A nanobody against an XRE family transcriptional regulator

A surface that mixes long charged side chains, hydrophobic patches and exposed backbone is chemically awkward to cover. A binder has to bury the leucines while replacing the water it strips from the polar groups beside them. That is the problem posed by this site on an XRE family transcriptional regulator from Bacillota. All the structures and effects on binding described here come from computational prediction, and none has been measured at the bench.

The target sequence, which may be one domain of the protein, is: MRSSLRKARLRAGLTQSEVARLVGLTRASYTNIERGHKNPSVVTALRIAQVLNRSVEELFSDEPPAGQAAKREANTTMDKY

The starting nanobody is: QVQLVETGGGLVQAGGSLRLSCAASGNISGIDLNGWFRQAPGKQRELVAAINRNGTPGYADSVKGRFTISRDNTKGSVYLQMNSLKPEDTAVYYCAASIPLSGDTAKRYWGRGTQVTVSS

Computed backbone of the complex, before any changes:
């Protein structure tokens, strides 16, 4: 679960389906991104951040692949956005 | 409480344009997101465009490039410029505003809607 992403969406008052519509995703694809089952592309991550008025780092920093404590470095996918 | 009133709807030929306005009153200082939704007969209400507090817009794919959302931050008024209208755009258009509450929630307010009819 990407908790920061979920919180930002809820505070914006948007459903998962509504965010998906604004960023060009199916609801299922957005849901899987929010649950942490799927990583967004660079373009998609930037678009979500713009819609929710947050930084990509803020929204996706609590998304660990297995082993977040196992030293995911500053060269993560999010650092390349 | 926030009250929202839409104006600018009407009948227009395909290819034409309309500009919708949404006047907001009440405790509008807390609004974090404004949106336009539409509901065609027999369909679910769907988000068309949104604009956040920073003025960054977002659009549904079906209207991208044809519709423009904007906001006058001084008055709290929100607008939807609709160009190149298609019969498929026929719907009641609703203005919406979201105000964050304590915790991870928000309150959404709705206008009464304005009818847009696009004839072929």
């Amino acid at each position: 679960m990407r908790s920061s992403l979920r919180k930002a969406r809820l505070r914006a008052g948007l459903t998962q389906s509504e965010v998906a519509r604004l960023v060009g995703l199916t609801r299922a694809s957005y849901t899987n991104i929010e649950r942490g089952h799927k990583n967004p592309s660079v373009v998609t991550a930037l678009r979500i951040a713009q819609v929710l008025n947050r930084s990509v780092e803020e929204l996706f920093s609590d998304e660990p692949p297995a082993g977040q404590a196992a030293k995911r470095e500053a060269n993560t996918t999010m650092d390349k956005y | 409480q926030v009250q929202l009133v839409e104006t600018g709807g009407g009948l227009v030929q395909a290819g034409g344009s309309l500009r919708l306005s949404c006047a907001a009153s009440g405790n509008i200082s807390g609004i974090d997101l404004n949106g336009w939704f539409r509901q065609a007969p027999g369909k679910q209400r769907e988000l068309v465009a949104a604009i956040n507090r920073n003025g960054t817009p977002g659009y549904a794919d079906s209207v991208k490039g044809r519709f423009t959302i904007s906001r006058d931050n001084t008055k709290g008024s929100v607008y939807l410029q609709m160009n190149s209208l298609k019969p498929e755009d026929t719907a009641v258009y609703y203005c919406a505003a979201s105000i964050p509450l304590s915790g991870d929630t928000a309150k959404r307010y709705w206008g009464r809607g304005t009818q847009v009819t696009v004839s072929s």

Numbering is sequential along each chain and follows no antibody scheme. The nanobody begins by lying side-on to the target. Its framework residues F37, E46, L47 and A60 cover the target's helical E18, R21 and L22, with a salt bridge from E46 to R21. CDR1 touches the target's L14, CDR2 reaches Q50 and N53, and CDR3 runs along K7 to G13. Each trial mutates the template, meaning the best design so far, and is compared with it.

Trial 1, T105->W in CDR3, scores far below the template. The threonine only grazes the target's L10 and R11, whereas the tryptophan packs against L10, and the binder's A106 gains a backbone hydrogen bond to that leucine. The added contacts do not explain the drop, though the loop may pay a price for accommodating so large a ring.

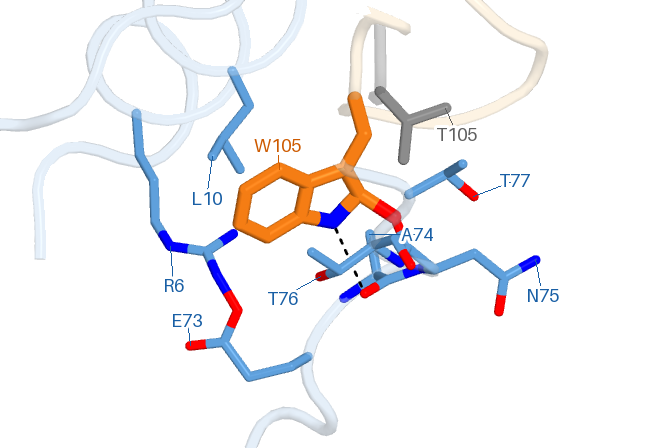
T105->W near target L10, R6 and E73 to T77, with the old binder laid onto the new pose, the old side chain gray, the new one orange and target residues blue. Here and below, any dashes link polar atoms that lie close in one sampled model; the text counts only contacts that most of the models share.

In trial 2, L33->I in CDR1 ranks about level with the template, which keeps its leucine. Both isomers rest against the target's L14, and isoleucine also reaches A12. This hydrophobic contact seems indifferent to where the side chain branches.

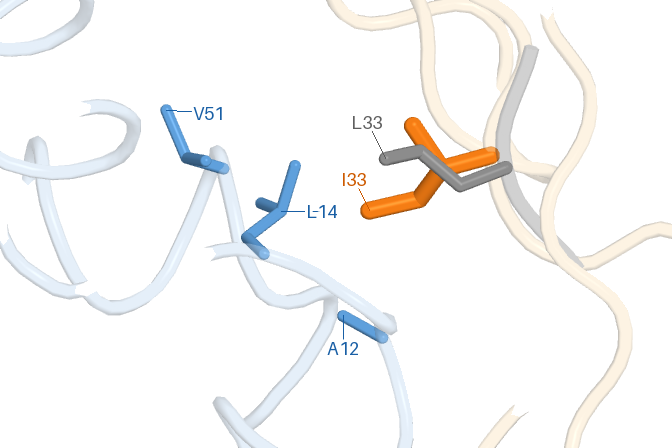
L33->I with target A12, L14 and V51.

Trial 3, A106->V in CDR3, comes out far behind in the prediction. The alanine lies against the target's R11, but with valine the nanobody can no longer be placed reliably. A likely reading is that there is room for a methyl group here and little more.

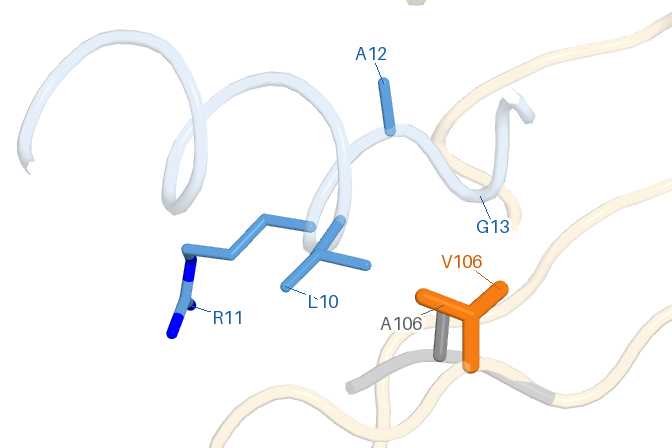
A106->V with target L10, R11, A12 and G13.

G58->I/Y59->G, in CDR2, ranks lower in trial 4. Where glycine only brushes the target's L22, isoleucine packs against L22, Q50 and V51. Removing the tyrosine gives up a faint contact with the target's R21. The new packing looks reasonable, so the cost may lie in losing the ring's support or the glycine's backbone freedom, but the paired mutations cannot be separated.

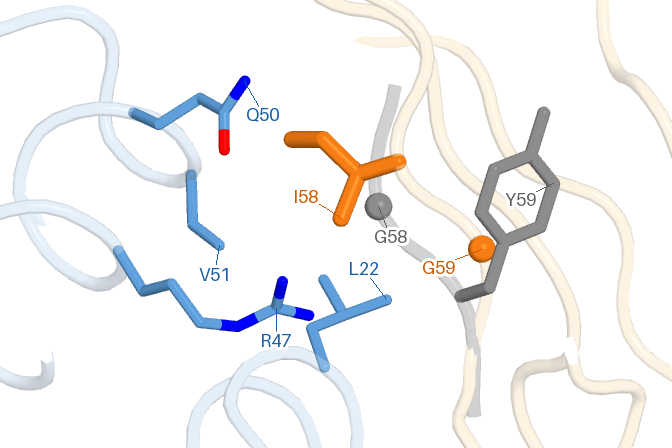
G58->I/Y59->G with target L22, R47, Q50 and V51.

Trial 5 combines P57->A/S98->A and scores far below the template. P57 in CDR2 has no regular partner on the target, while S98 in CDR3 hydrogen-bonds to the backbone of target A12. The variant yields no dependable binding geometry. Losing the serine hydroxyl is a plausible cause, although losing the proline's rigidity could also matter.

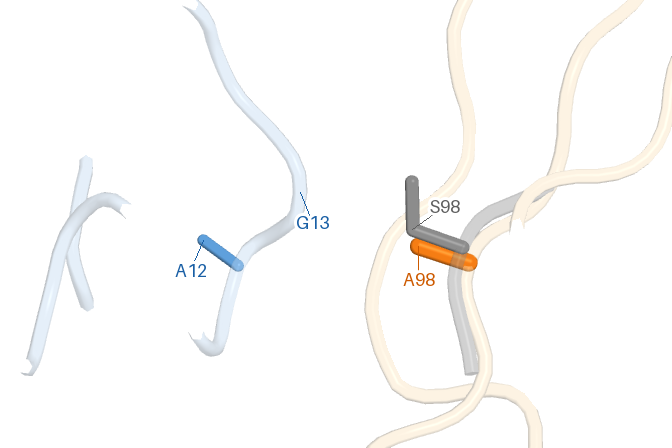
S98->A with target A12 and G13, the variant laid onto the earlier design's pose.

With S98->H, trial 6 ranks much lower. The serine's bond to the target's A12 backbone is again at stake, and again the complex is too uncertain to read. Histidine can form hydrogen bonds, but its ring is probably too bulky or wrongly angled for this spot.

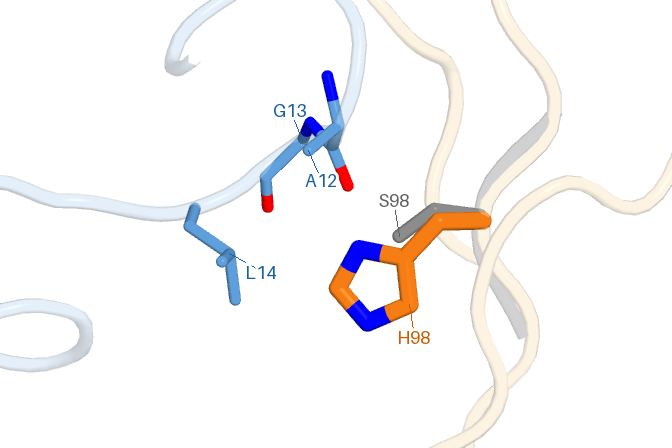
S98->H with target A12, G13 and L14, the variant laid onto the earlier design's pose.

In trial 7, P57->D/Y59->N comes out well behind in the prediction. The aspartate, like the proline, makes no lasting contact with the target. The asparagine still skims target R21 and L22, losing only the tyrosine's slight touch on R47. Such small differences do not account for the result, and one or both original residues may be supporting the shape of CDR2.

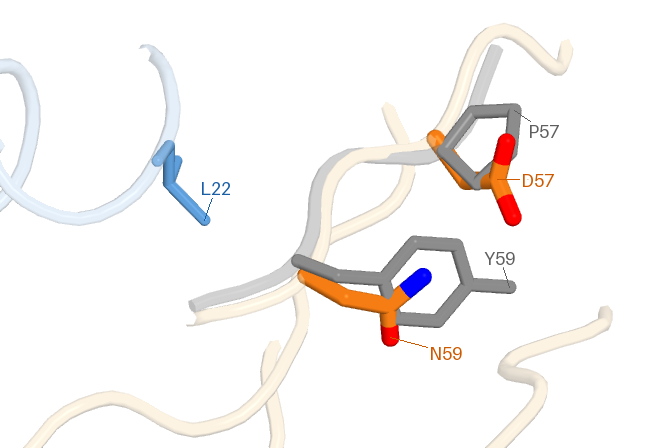
P57->D/Y59->N with target L22.

Trial 8, P100->T in CDR3, scores far lower. The proline is only just in contact with the target's R11, while threonine packs against it and hydrogen-bonds to its backbone. The binder's D104 meanwhile trades packing on target L10 for a salt bridge with K7. These gains look attractive, so I suspect they are outweighed by losing the proline's restraint on the loop.

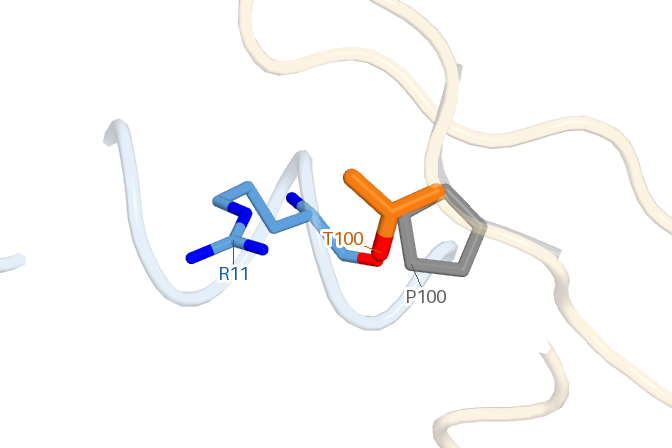
P100->T with target R11.

R108->E, at the end of CDR3, ranks far below the template in trial 9. The arginine forms a salt bridge with the target's E18 and hydrogen-bonds to the G13 backbone. Glutamate cannot donate to a carbonyl and would bring negative charge up to E18, which probably explains why no convincing complex emerges.

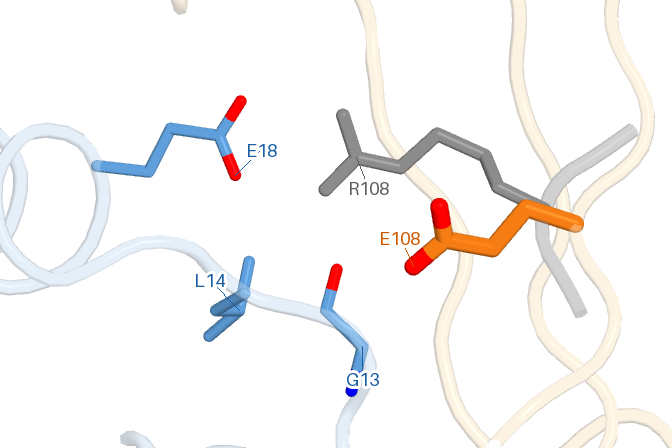
R108->E with target G13, L14 and E18, the variant laid onto the earlier design's pose.

Trial 10, T105->M, comes out far behind in the prediction. Methionine makes the same glancing contact with target L10 and R11 as threonine, so the contacts offer no explanation. Taken with the tryptophan, it suggests that the loop prefers a small, polar or branched residue here to a large hydrophobic one.

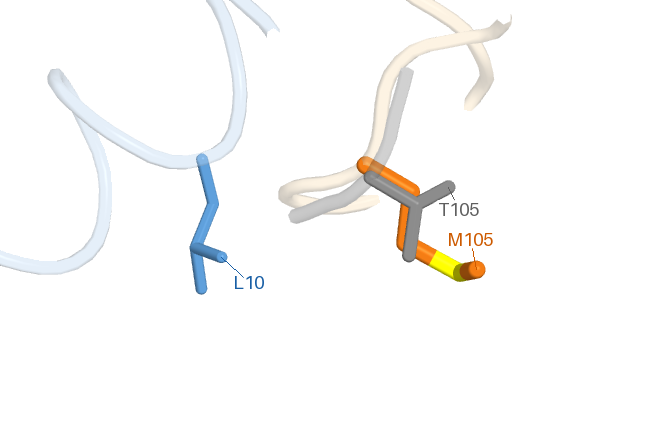
T105->M with target L10.

Trial 11 pairs T56->N/D104->Y and scores above the template. In CDR2, asparagine keeps the threonine's packing against target Q50, and the binder's N52 adds a hydrogen bond to the V51 backbone. In CDR3, tyrosine retains the aspartate's contact with target K7 but not with L10, and G103 loses its backbone bond to R11. An aromatic ring can lie well along a lysine, and CDR2 may be better seated, but neither mutation can be credited alone. Both pass into the new template.

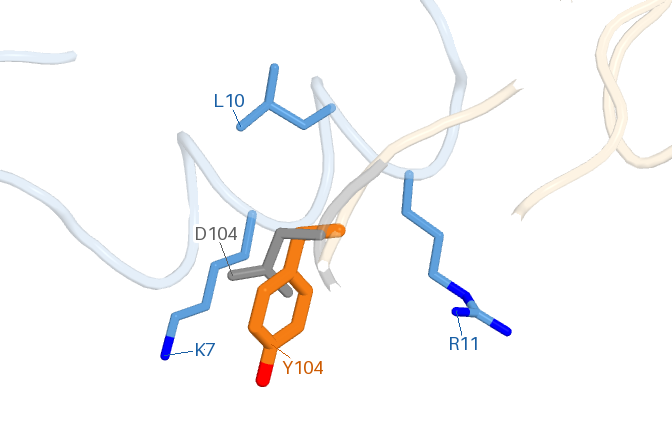
D104->Y with target K7, L10 and R11.

In trial 12, N54->G in CDR2 ranks higher. The asparagine packs against the target's N53 and hydrogen-bonds to it, whereas glycine scarcely reaches it. Across the interface, however, the backbones of L101 and G103 now bond to target R11, and Y104 picks up L10. Glycine may relax the CDR2 turn and let the whole nanobody settle. It joins the template.

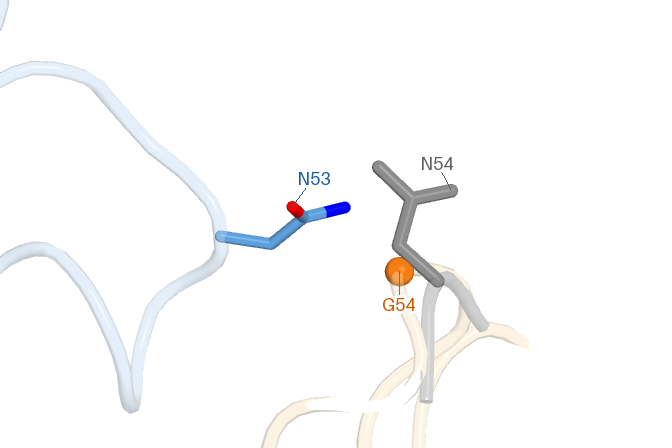
N54->G with target N53.

Trial 13, I99->V in CDR3, scores about the same as the template. Neither side chain keeps up any contact with the target, and both are branched and hydrophobic, so trimming a carbon appears to matter little. Isoleucine stays.

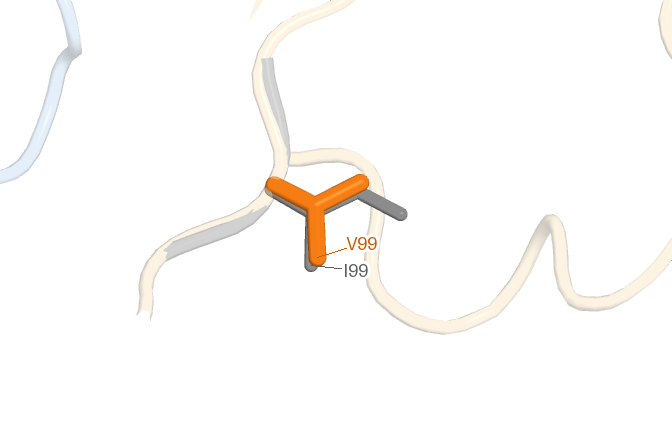
I99->V, with no target residue close enough to be drawn.

G58->T/G103->R comes out far behind in the prediction in trial 14. Threonine in CDR2 packs against target L22 and V51. Arginine in CDR3 loses the glycine's backbone bond to R11 and puts positive charge near the target's K7. The binder's P57, S62 and P100 gain contacts with target Q50, R21 and R11 respectively, but A50 leaves L22, N52 loses its bond to V51, and L101 loses its bond to R11. Charge repulsion is a reasonable suspect, though filling position 58 could equally be shifting the fit.

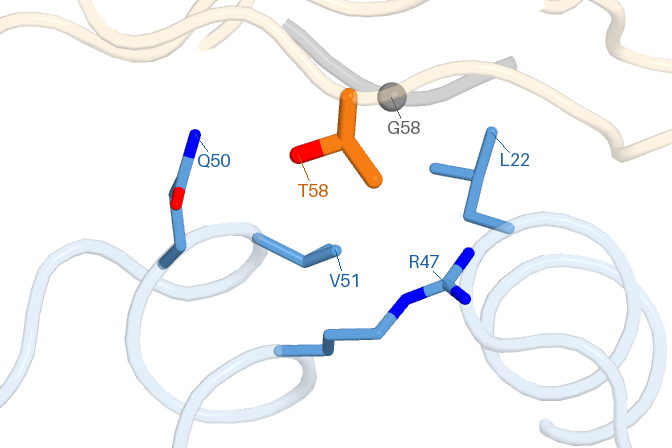
G58->T with target L22, R47, Q50 and V51.

Trial 15, S98->N, scores above the template. Serine bonds to the target's A12 backbone, and asparagine extends this to G13 as well. G103 gives up its bond to target R11 and Y104 comes off L10, yet the balance is favorable. The amide seems to have the right reach for this exposed backbone without the bulk of histidine, and it is carried forward.

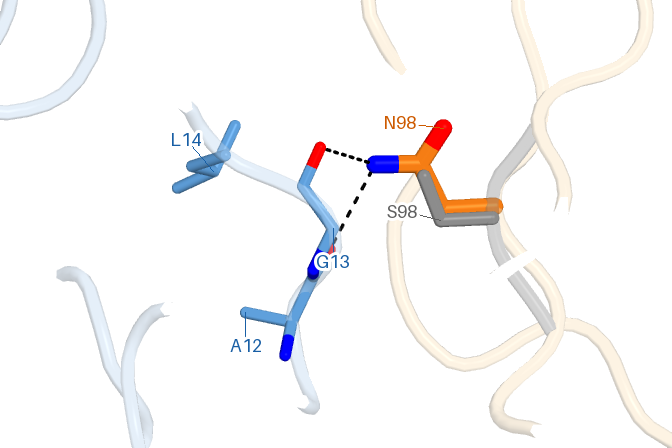
S98->N with target A12, G13 and L14.

In trial 16, N98->G ranks far lower. The hydrogen bonds to target A12 and G13 disappear with the side chain, and glycine makes no consistent contact in their place. This supports the inference that position 98 needs a compact polar group, although extra loop flexibility may add to the loss.

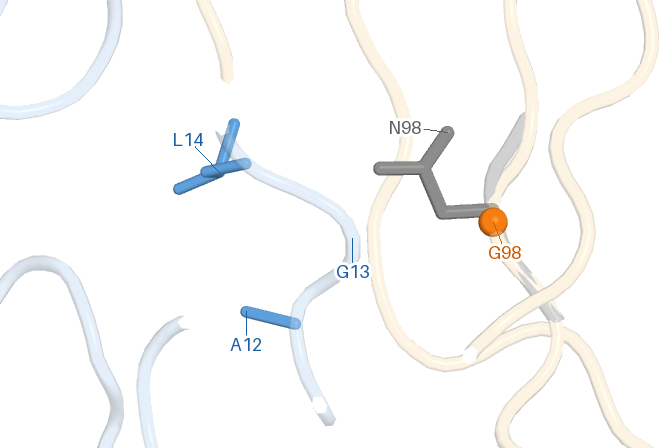
N98->G with target A12, G13 and L14.

The best design overall is the one from trial 15, carrying N54->G/T56->N/S98->N/D104->Y. It ranks far above the starting nanobody, and its interface is predicted with confidence.

Its sequence is: QVQLVETGGGLVQAGGSLRLSCAASGNISGIDLNGWFRQAPGKQRELVAAINRGGNPGYADSVKGRFTISRDNTKGSVYLQMNSLKPEDTAVYYCAANIPLSGYTAKRYWGRGTQVTVSS

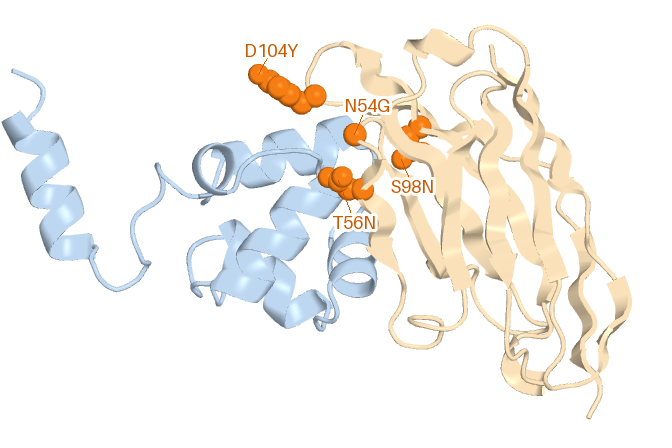
The final complex, with the target pale blue, the binder pale orange and the side chains that differ from the start as orange spheres.

What the predictions favor, above all, is a binder that satisfies the exposed backbone at the target's A12 and G13. Asparagine does this best among the residues tried at binder position 98, and R108 bonds to G13 while pairing with target E18. Around them, L33 covers target L14, with isoleucine serving as well. F37, L47 and A50 cover E18 and L22, and E46 meets R21, although these positions are never varied. In CDR2, N52 bonds to the target's Q50 and V51 backbone, and glycine is preferred to asparagine at 54. N56 against target Q50 and Y104 against K7 are favored as a pair.

The predictions also favor keeping P100 and L101 beside the target's R11, along with the small T105 and A106. They argue against extra bulk at 105 or 106, an acid at 108, and either a histidine ring or no side chain at 98. Changes at 57 to 59, and arginine at 103 near the target's K7, call for caution, though they are tested only in pairs. Added contacts alone are a poor guide on this surface, where several mutations gain them and still rank lower.